The binder covers a patch of a DUF4440 domain-containing protein from Croceibacterium where a helix lies beside strands and loops, a surface that mixes hydrophobic side chains with charged and polar ones. The binder is a helical minibinder of 69 residues. All structures and outcomes here are computed, so binding is predicted and never measured.

Target sequence: MVGNTTNTAPAQLADATVLDAIETEMDRTAAGWNSGDMALFLSVYSPSRQTSFVTDKGLLRGVPAMEAMYRQAYDFDDAAKRGTLSFERLDFRPLGPSHALYIARYTVAVPGAQPVSGVTSLVWERYAEGWRIIADHSG

Starting binder: SIAYIIYAVYKMINENGFDDEYTEEELFDYALDFIEFVFGIPEGDLSDDFLEEIRELVERVMEERRRRQ

Predicted starting complex, target first:
């Protein structure tokens, strides 16, 4: 590193680093879904029992309730019904040193059917182990 | 069916990683949220007898956890 004496914008570099970390977690959760690995899919969520998942059907709290929902309501172990998940980033906004908002369009493609798509709004918190989702509102 | 809903709640509270830090009251509330979310039945549409069955299920699961410690 050349000795940098300018007042560079460390916040812009830190924001890019946070975005890269969150994008890595988004890739990991998609890989979990796409391989039928429930633990990997849900590993990006905070283990706090206050972690929230909200849709038009209501509110679930905690990863165990989310896991039960995905196993019971979506036939998660059936690859033909589970489909292929991808994300497109729509917005990213740091909310301070330990929090960020990440908004993405998700698409689940099921062979022989029209893809299902919606928007997810995710609040991320910095944990010692990495960034984790503490609130997920998906439409 | 009612039996299927009871089975699904049992699986949710017993098999999906709820730790011993959850109270019976928390598990009961989470079970009601789960029933509404997954089966579309709000608490106000559940009979008192069914609510008691859910409460008894939660109590049984928690008692079984205590015996395993």
């Amino acid at each position: 590193m050349v000795g940098n004496t300018t007042n560079t914008a460390p916040a812009q570099l830190a924001d890019a680093t946070v975005l890269d970390a969150i994008e890595t977690e988004m890739d990991r959760t998609a890989a979990g879904w796409n391989s039928g690995d429930m633990a990997l899919f849900l590993s990006v969520y905070s283990p706090s029992r206050q972690t929230s998942f909200v849709t038009d059907k209501g509110l679930l709290r905690g990863v165990p309730a989310m896991e039960a929902m995905y196993r019971q309501a979506y036939d998660f172990d059936d690859a033909a019904k589970r489909g292929t998940l991808s994300f497109e980033r729509l917005d990213f906004r740091p909310l301070g040193p330990s929090h960020a908002l990440y908004i993405a369009r998700y698409t689940v493609a099921v062979p022989g059917a029209q893809p299902v798509s919606g928007v997810t709004s995710l609040v991320w918190e910095r944990y010692a182990e990495g960034w984790r989702i503490i609130a997920d509102h998906s439409g | 069916s009612i039996a299927y809903i009871i089975y699904a709640v049992y699986k949710m509270i017993n098999e999906n990683g709820f730790d011993d830090e959850y109270t019976e009251e928390e598990l009961f509330d989470y079970a009601l949220d789960f029933i509404e979310f997954v089966f579309g039945i709000p608490e106000g549409d559940l009979s008192d007898d069914f609510l008691e069955e859910i409460r008894e299920l939660v109590e049984r699961v928690m008692e079984e956890r205590r015996r395993r410690q």

Each step mutates the incumbent, the best binder so far, and is compared with it.

## Step 1: positions 26 and 34

What does E26Y+F34Q do in the binder's second helix? It is predicted to weaken binding. Glu26 forms a salt bridge with the target's Arg49, and Phe34 rests against Ala68, Met69 and Gln72 on the target helix. The variant cannot be placed reliably, but losing either the charge or the hydrophobic ring could explain the drop.

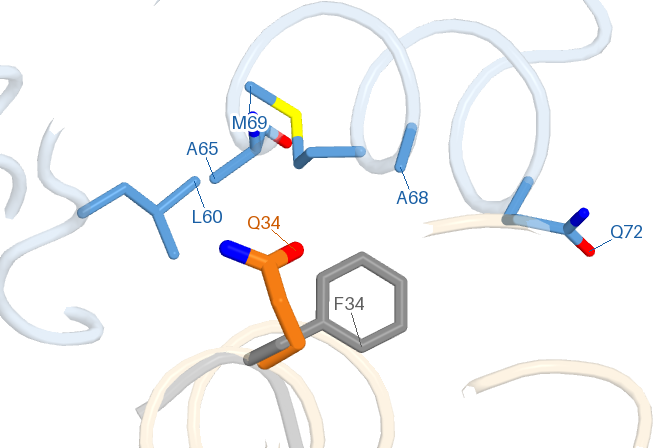
F34Q, overlaid on the earlier pose near Ala68, Met69 and Gln72, with the old side chain gray, the new one orange and target residues blue. Throughout, dashed lines are the polar contacts of just the one model drawn; the text counts only contacts that most of the models share.

## Step 2: positions 11 and 12

How does K11A+M12L fare in the first helix? It ranks lower. Lys11 only grazes the target's Gln72, while Met12 lies against its Ala68. The new pose is uncertain, though branched leucine may fit less well than flexible methionine.

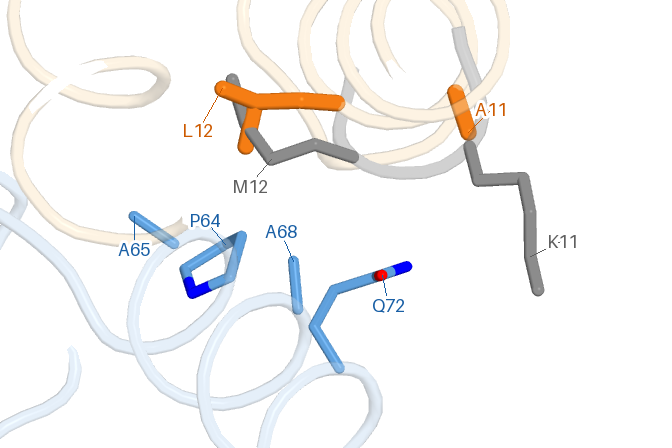
M12L+K11A beside target Pro64, Ala65, Ala68 and Gln72.

## Step 3: positions 8 and 33

Does A8V+D33S change the ranking? It stays about level, and the incumbent is kept. Val8 brushes the target's Gln72 as alanine does. Ser33 gives up aspartate's faint contact with target Leu59 and Leu60, and binder Phe18 loses target Ala65. These contacts appear to matter little.

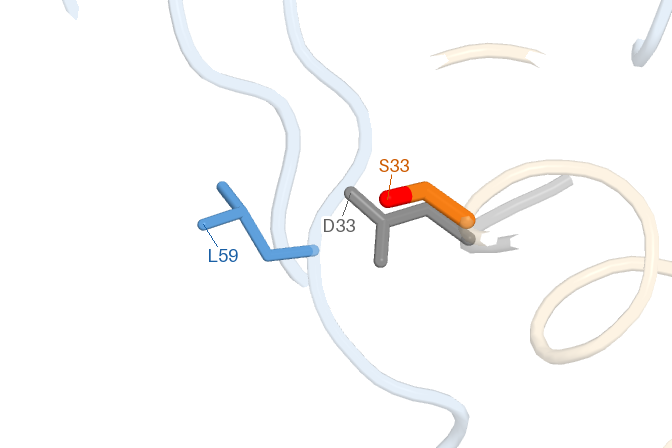
D33S near target Leu59.

## Step 4: positions 18 and 33

What follows from F18R+D33H? Computed binding goes down, and no dependable pose emerges. From a binder loop, Phe18 covers the target's Pro64 and Ala65, nonpolar residues that offer arginine no charge partner. Histidine at the marginal position 33 may also contribute.

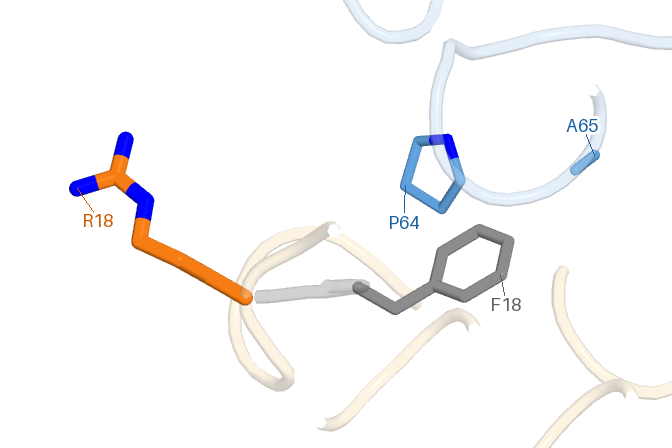
F18R, overlaid on the earlier pose near target Pro64 and Ala65.

## Step 5: positions 30 and 43

What about Y30L+E43P? This pair is predicted to strengthen binding and becomes the incumbent. In the second helix, Tyr30 hydrogen-bonds to the backbone of target Arg49 and leans on Arg61, whereas Leu30 only skims Arg61. Loop position 43 makes no lasting contact before or after. The contacts do not explain the gain, although leucine favors helices and proline can stiffen a loop.

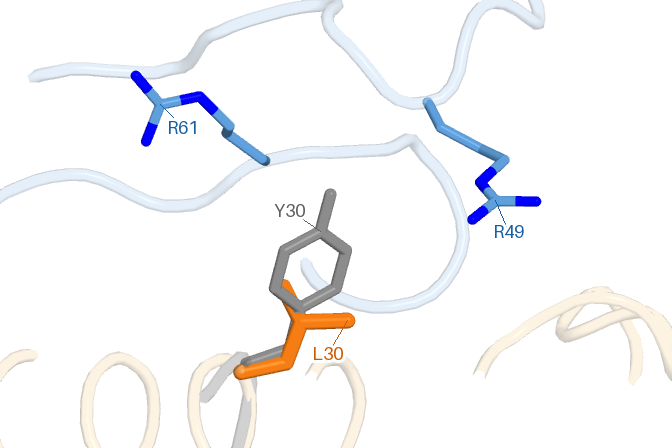
Y30L near target Arg49 and Arg61.

## Step 6: positions 12 and 22

How does the complex respond to M12F+Y22D? The pair is predicted to destabilize it greatly, leaving the pose unresolved. A rigid ring may not fit where Met12 meets the target's Ala68. Aspartate could in principle pair with target Arg49, but it removes the broad surface that Tyr22, in the binder's loop, lays against that residue.

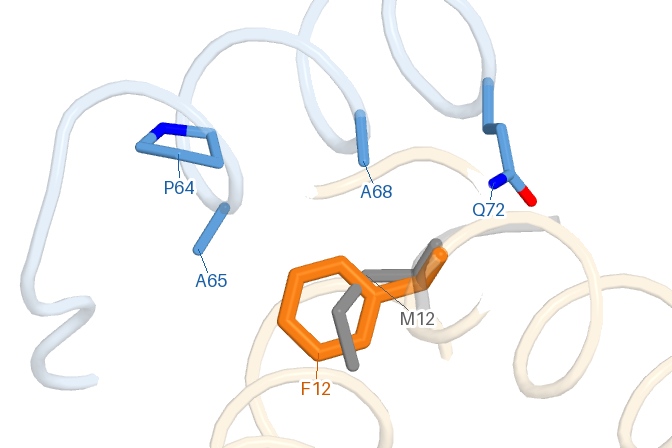
M12F, overlaid on the earlier pose near target Pro64, Ala65, Ala68 and Gln72.

## Step 7: positions 33 and 37

Where does D33R+F37M rank? Far lower, with no trustworthy pose. From the second helix, Phe37 reaches the target's Phe53, Thr55, Lys57, Gly58, Leu59, Leu60 and Met69. Methionine is hydrophobic too but may have the wrong shape, and Arg33 reverses a charge near a surface already rich in basic residues.

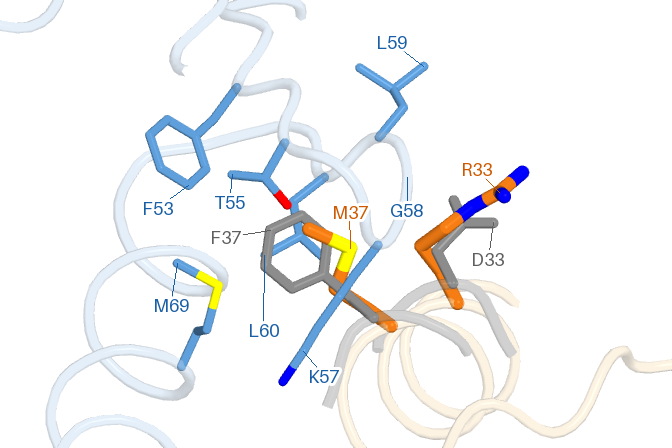
F37M+D33R near target Phe53, Thr55, Lys57 through Leu60, and Met69.

## Step 8: positions 33 and 34

What is the effect of D33W+F34S? Computed binding falls sharply. Serine removes the ring that covers the target's Ala68 and Met69, and tryptophan adds bulk beside its Leu59 and Leu60. Without a reliable pose, a cavity and crowding both remain possible causes.

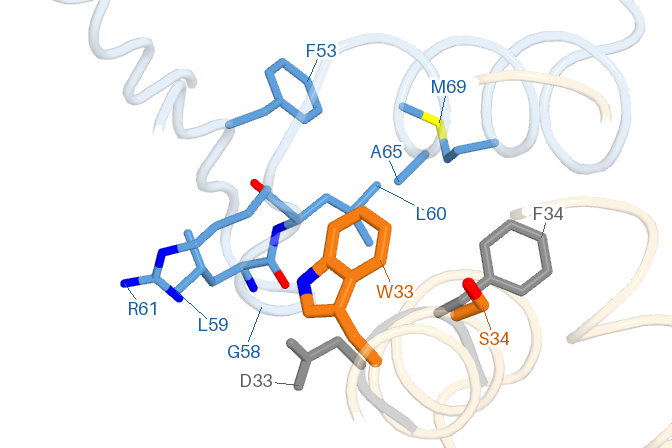
F34S+D33W, overlaid on the earlier pose near target Leu59, Leu60, Ala65 and Met69.

## Step 9: positions 34 and 38

How does F34H+V38Y compare? It is predicted to bind much worse and cannot be positioned with confidence. Phe34 and Val38, a helical turn apart, both touch the target's Met69. Histidine makes one more polar and tyrosine makes the other much larger, which may spoil the hydrophobic fit.

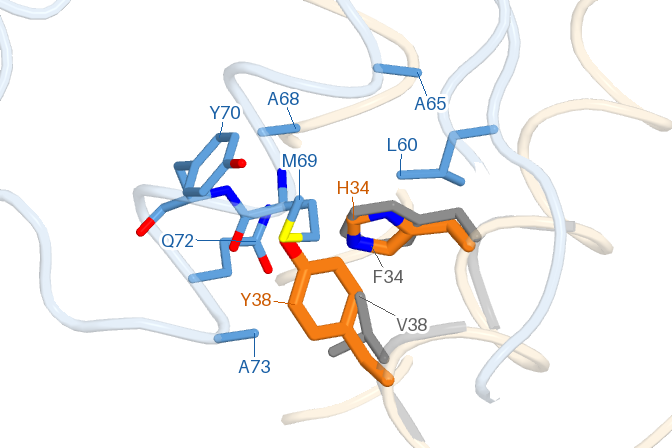
F34H+V38Y, overlaid on the earlier pose near target Ala68, Met69 and Gln72.

## Step 10: positions 8 and 12

What happens with A8T+M12D? The variant ranks far lower, and its placement is unclear. Ala8 only brushes the target's Gln72, and valine there was tolerated in step 3. Asp12 is therefore the likelier cause, since it puts a charge where methionine covers the target's nonpolar Ala68.

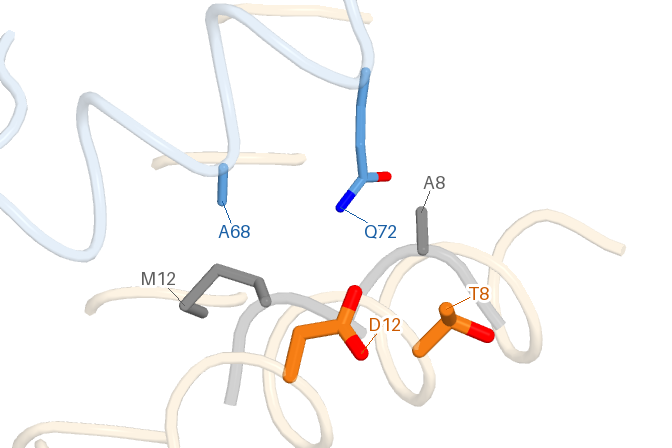
M12D+A8T, overlaid on the earlier pose near target Ala68 and Gln72.

## Step 11: positions 22 and 37

What comes of the aromatic swaps Y22F+F37W? They are predicted to weaken binding greatly, with no settled pose. Position 22 loses only its hydroxyl beside target Arg49. Tryptophan may be too large for the space Phe37 occupies between the target's strands and Met69, but the two effects cannot be separated.

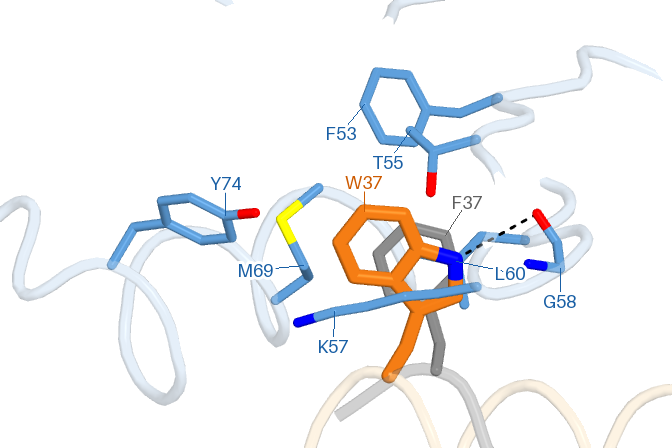
F37W near target Phe53, Thr55, Lys57, Gly58, Leu60, Met69 and Tyr74.

## Step 12: positions 4 and 15

What does Y4E+E15S bring? Computed binding goes up, and this becomes the incumbent. Neither original residue holds a steady contact. Now Glu4, in the first helix, hydrogen-bonds to the target's Gln72, and loop residue Ser15 lightly touches its Pro64. Binder Ala8 settles against Gln72 and Met12 reaches Ala65, while Phe18 loses Ala65 and Phe34 loses Gln72. The first helix seems to sit more snugly, perhaps helped by removing a negative charge near target Glu67.

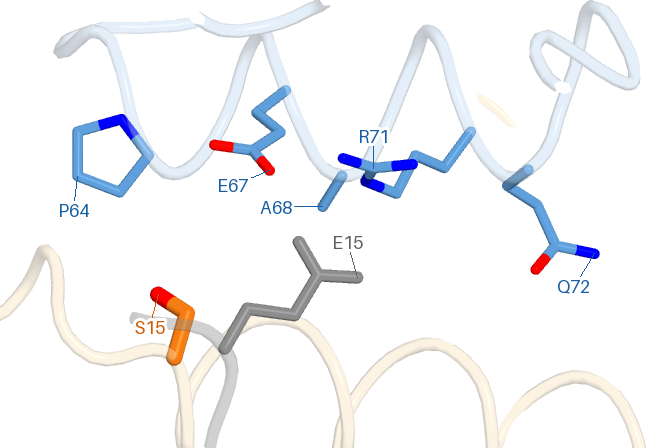
E15S near target Pro64, Glu67, Ala68, Arg71 and Gln72.

## Step 13: positions 21 and 37

How does E21V+F37Y turn out? It is predicted to bind far worse. In the incumbent, loop residue Glu21 has both a backbone hydrogen bond and a salt bridge to target Arg49, and valine keeps only the former. Tyr37 retains most of phenylalanine's contacts, losing target Leu59 and adding a hydrogen bond to Thr55. That bond may not repay the lost charge pairing or the cost of burying a hydroxyl.

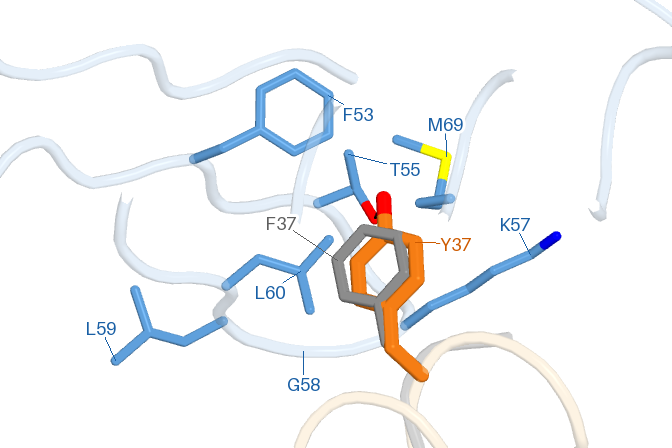
F37Y near target Phe53, Thr55, Lys57 through Leu60, and Met69.

## Step 14: positions 18, 33 and 34

Where does F18I+D33I+F34Y land? Far below the incumbent. Ile18 keeps the contact with target Pro64, and Ile33 now rests on Leu60. Tyr34 adds Ala65 and hydrogen-bonds to the backbone of Ala68 and Met69. However, binder Ala8, Val38 and Phe39 all lose target Gln72, suggesting that the new contacts come at the expense of the surrounding fit.

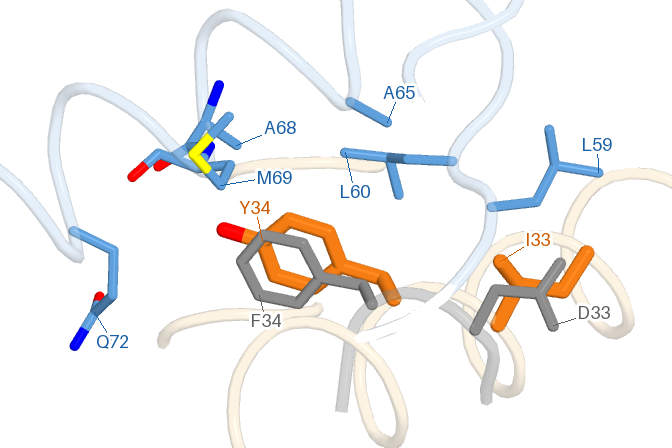
F34Y+D33I near target Leu59, Leu60, Ala65, Ala68, Met69 and Gln72.

## Step 15: positions 21 and 38

Do the conservative mutations E21Q+V38I matter? They are predicted to destabilize the complex. Gln21 keeps the backbone hydrogen bond to target Arg49 but, being neutral, loses the salt bridge. Ile38 touches target Met69 and Gln72 as valine does, yet binder Ala8 and Phe39 lose Gln72, perhaps displaced by the extra carbon.

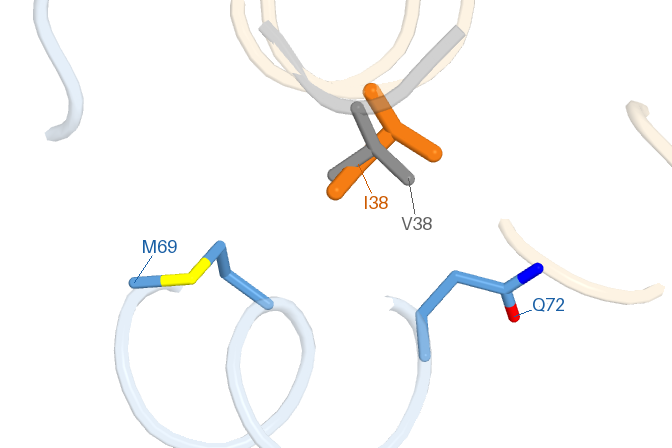
V38I beside target Met69 and Gln72.

## Step 16: positions 3, 37 and 48

What results from A3E+F37V+D48E? The variant ranks higher and becomes the incumbent. Positions 3 and 48, in the first and third helices, have no stable target contact in either form. Val37 keeps only the target's Gly58 and Leu59 from phenylalanine's wide footprint, while binder Leu30 gains target Ala65. A compact side chain may let the second helix seat better than methionine, tryptophan or tyrosine would, though no variant isolates this mutation.

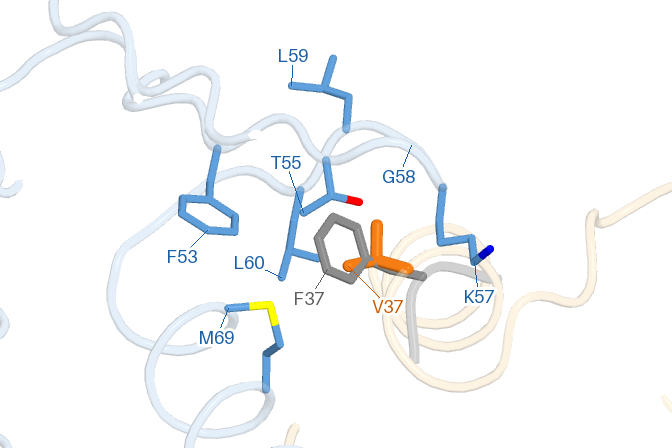
F37V near target Phe53, Thr55, Lys57 through Leu60, and Met69.

## What the target favors

The best design carries A3E+Y4E+E15S+Y30L+F37V+E43P+D48E, from steps 5, 12 and 16. It ranks far above the start, and its interface is predicted with confidence.

Final binder: SIEEIIYAVYKMINSNGFDDEYTEEELFDLALDFIEVVFGIPPGDLSEDFLEEIRELVERVMEERRRRQ

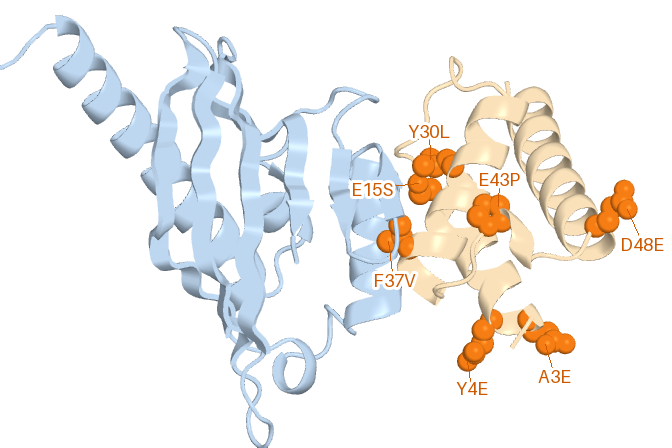
The final complex, with the target pale blue, the binder pale orange and side chains that differ from the start as orange spheres.

The predictions favor a close hydrophobic fit along the target helix. Binder Phe18 covers Pro64, Met12 covers Ala65 and Ala68, Leu30 meets Ala65, and Phe34 and Val38 share Met69. Binder Ala8, Val38 and Phe39 gather around Gln72, although the Glu4 hydrogen bond to it is not seen in the final model. Against the target's strand residues Gly58 and Leu59, a small valine at position 37 is enough.

At the target's Arg49, the predictions favor acidic partners and an aromatic neighbor. In the final model, binder Asp19 and Glu26 form the salt bridges, Glu21 contributes a backbone hydrogen bond, and Tyr22 lies alongside.

They disfavor removing the charge at binder position 21 or 26, replacing Met12, Phe18 or Tyr22, putting polar groups at 34, and adding bulk at 37 or 38. Because mutations always came in groups, these are patterns and not verdicts on single residues. Extra contacts alone are a poor guide, since variants that add hydrogen bonds can rank far lower while ones that shed contacts can rank higher.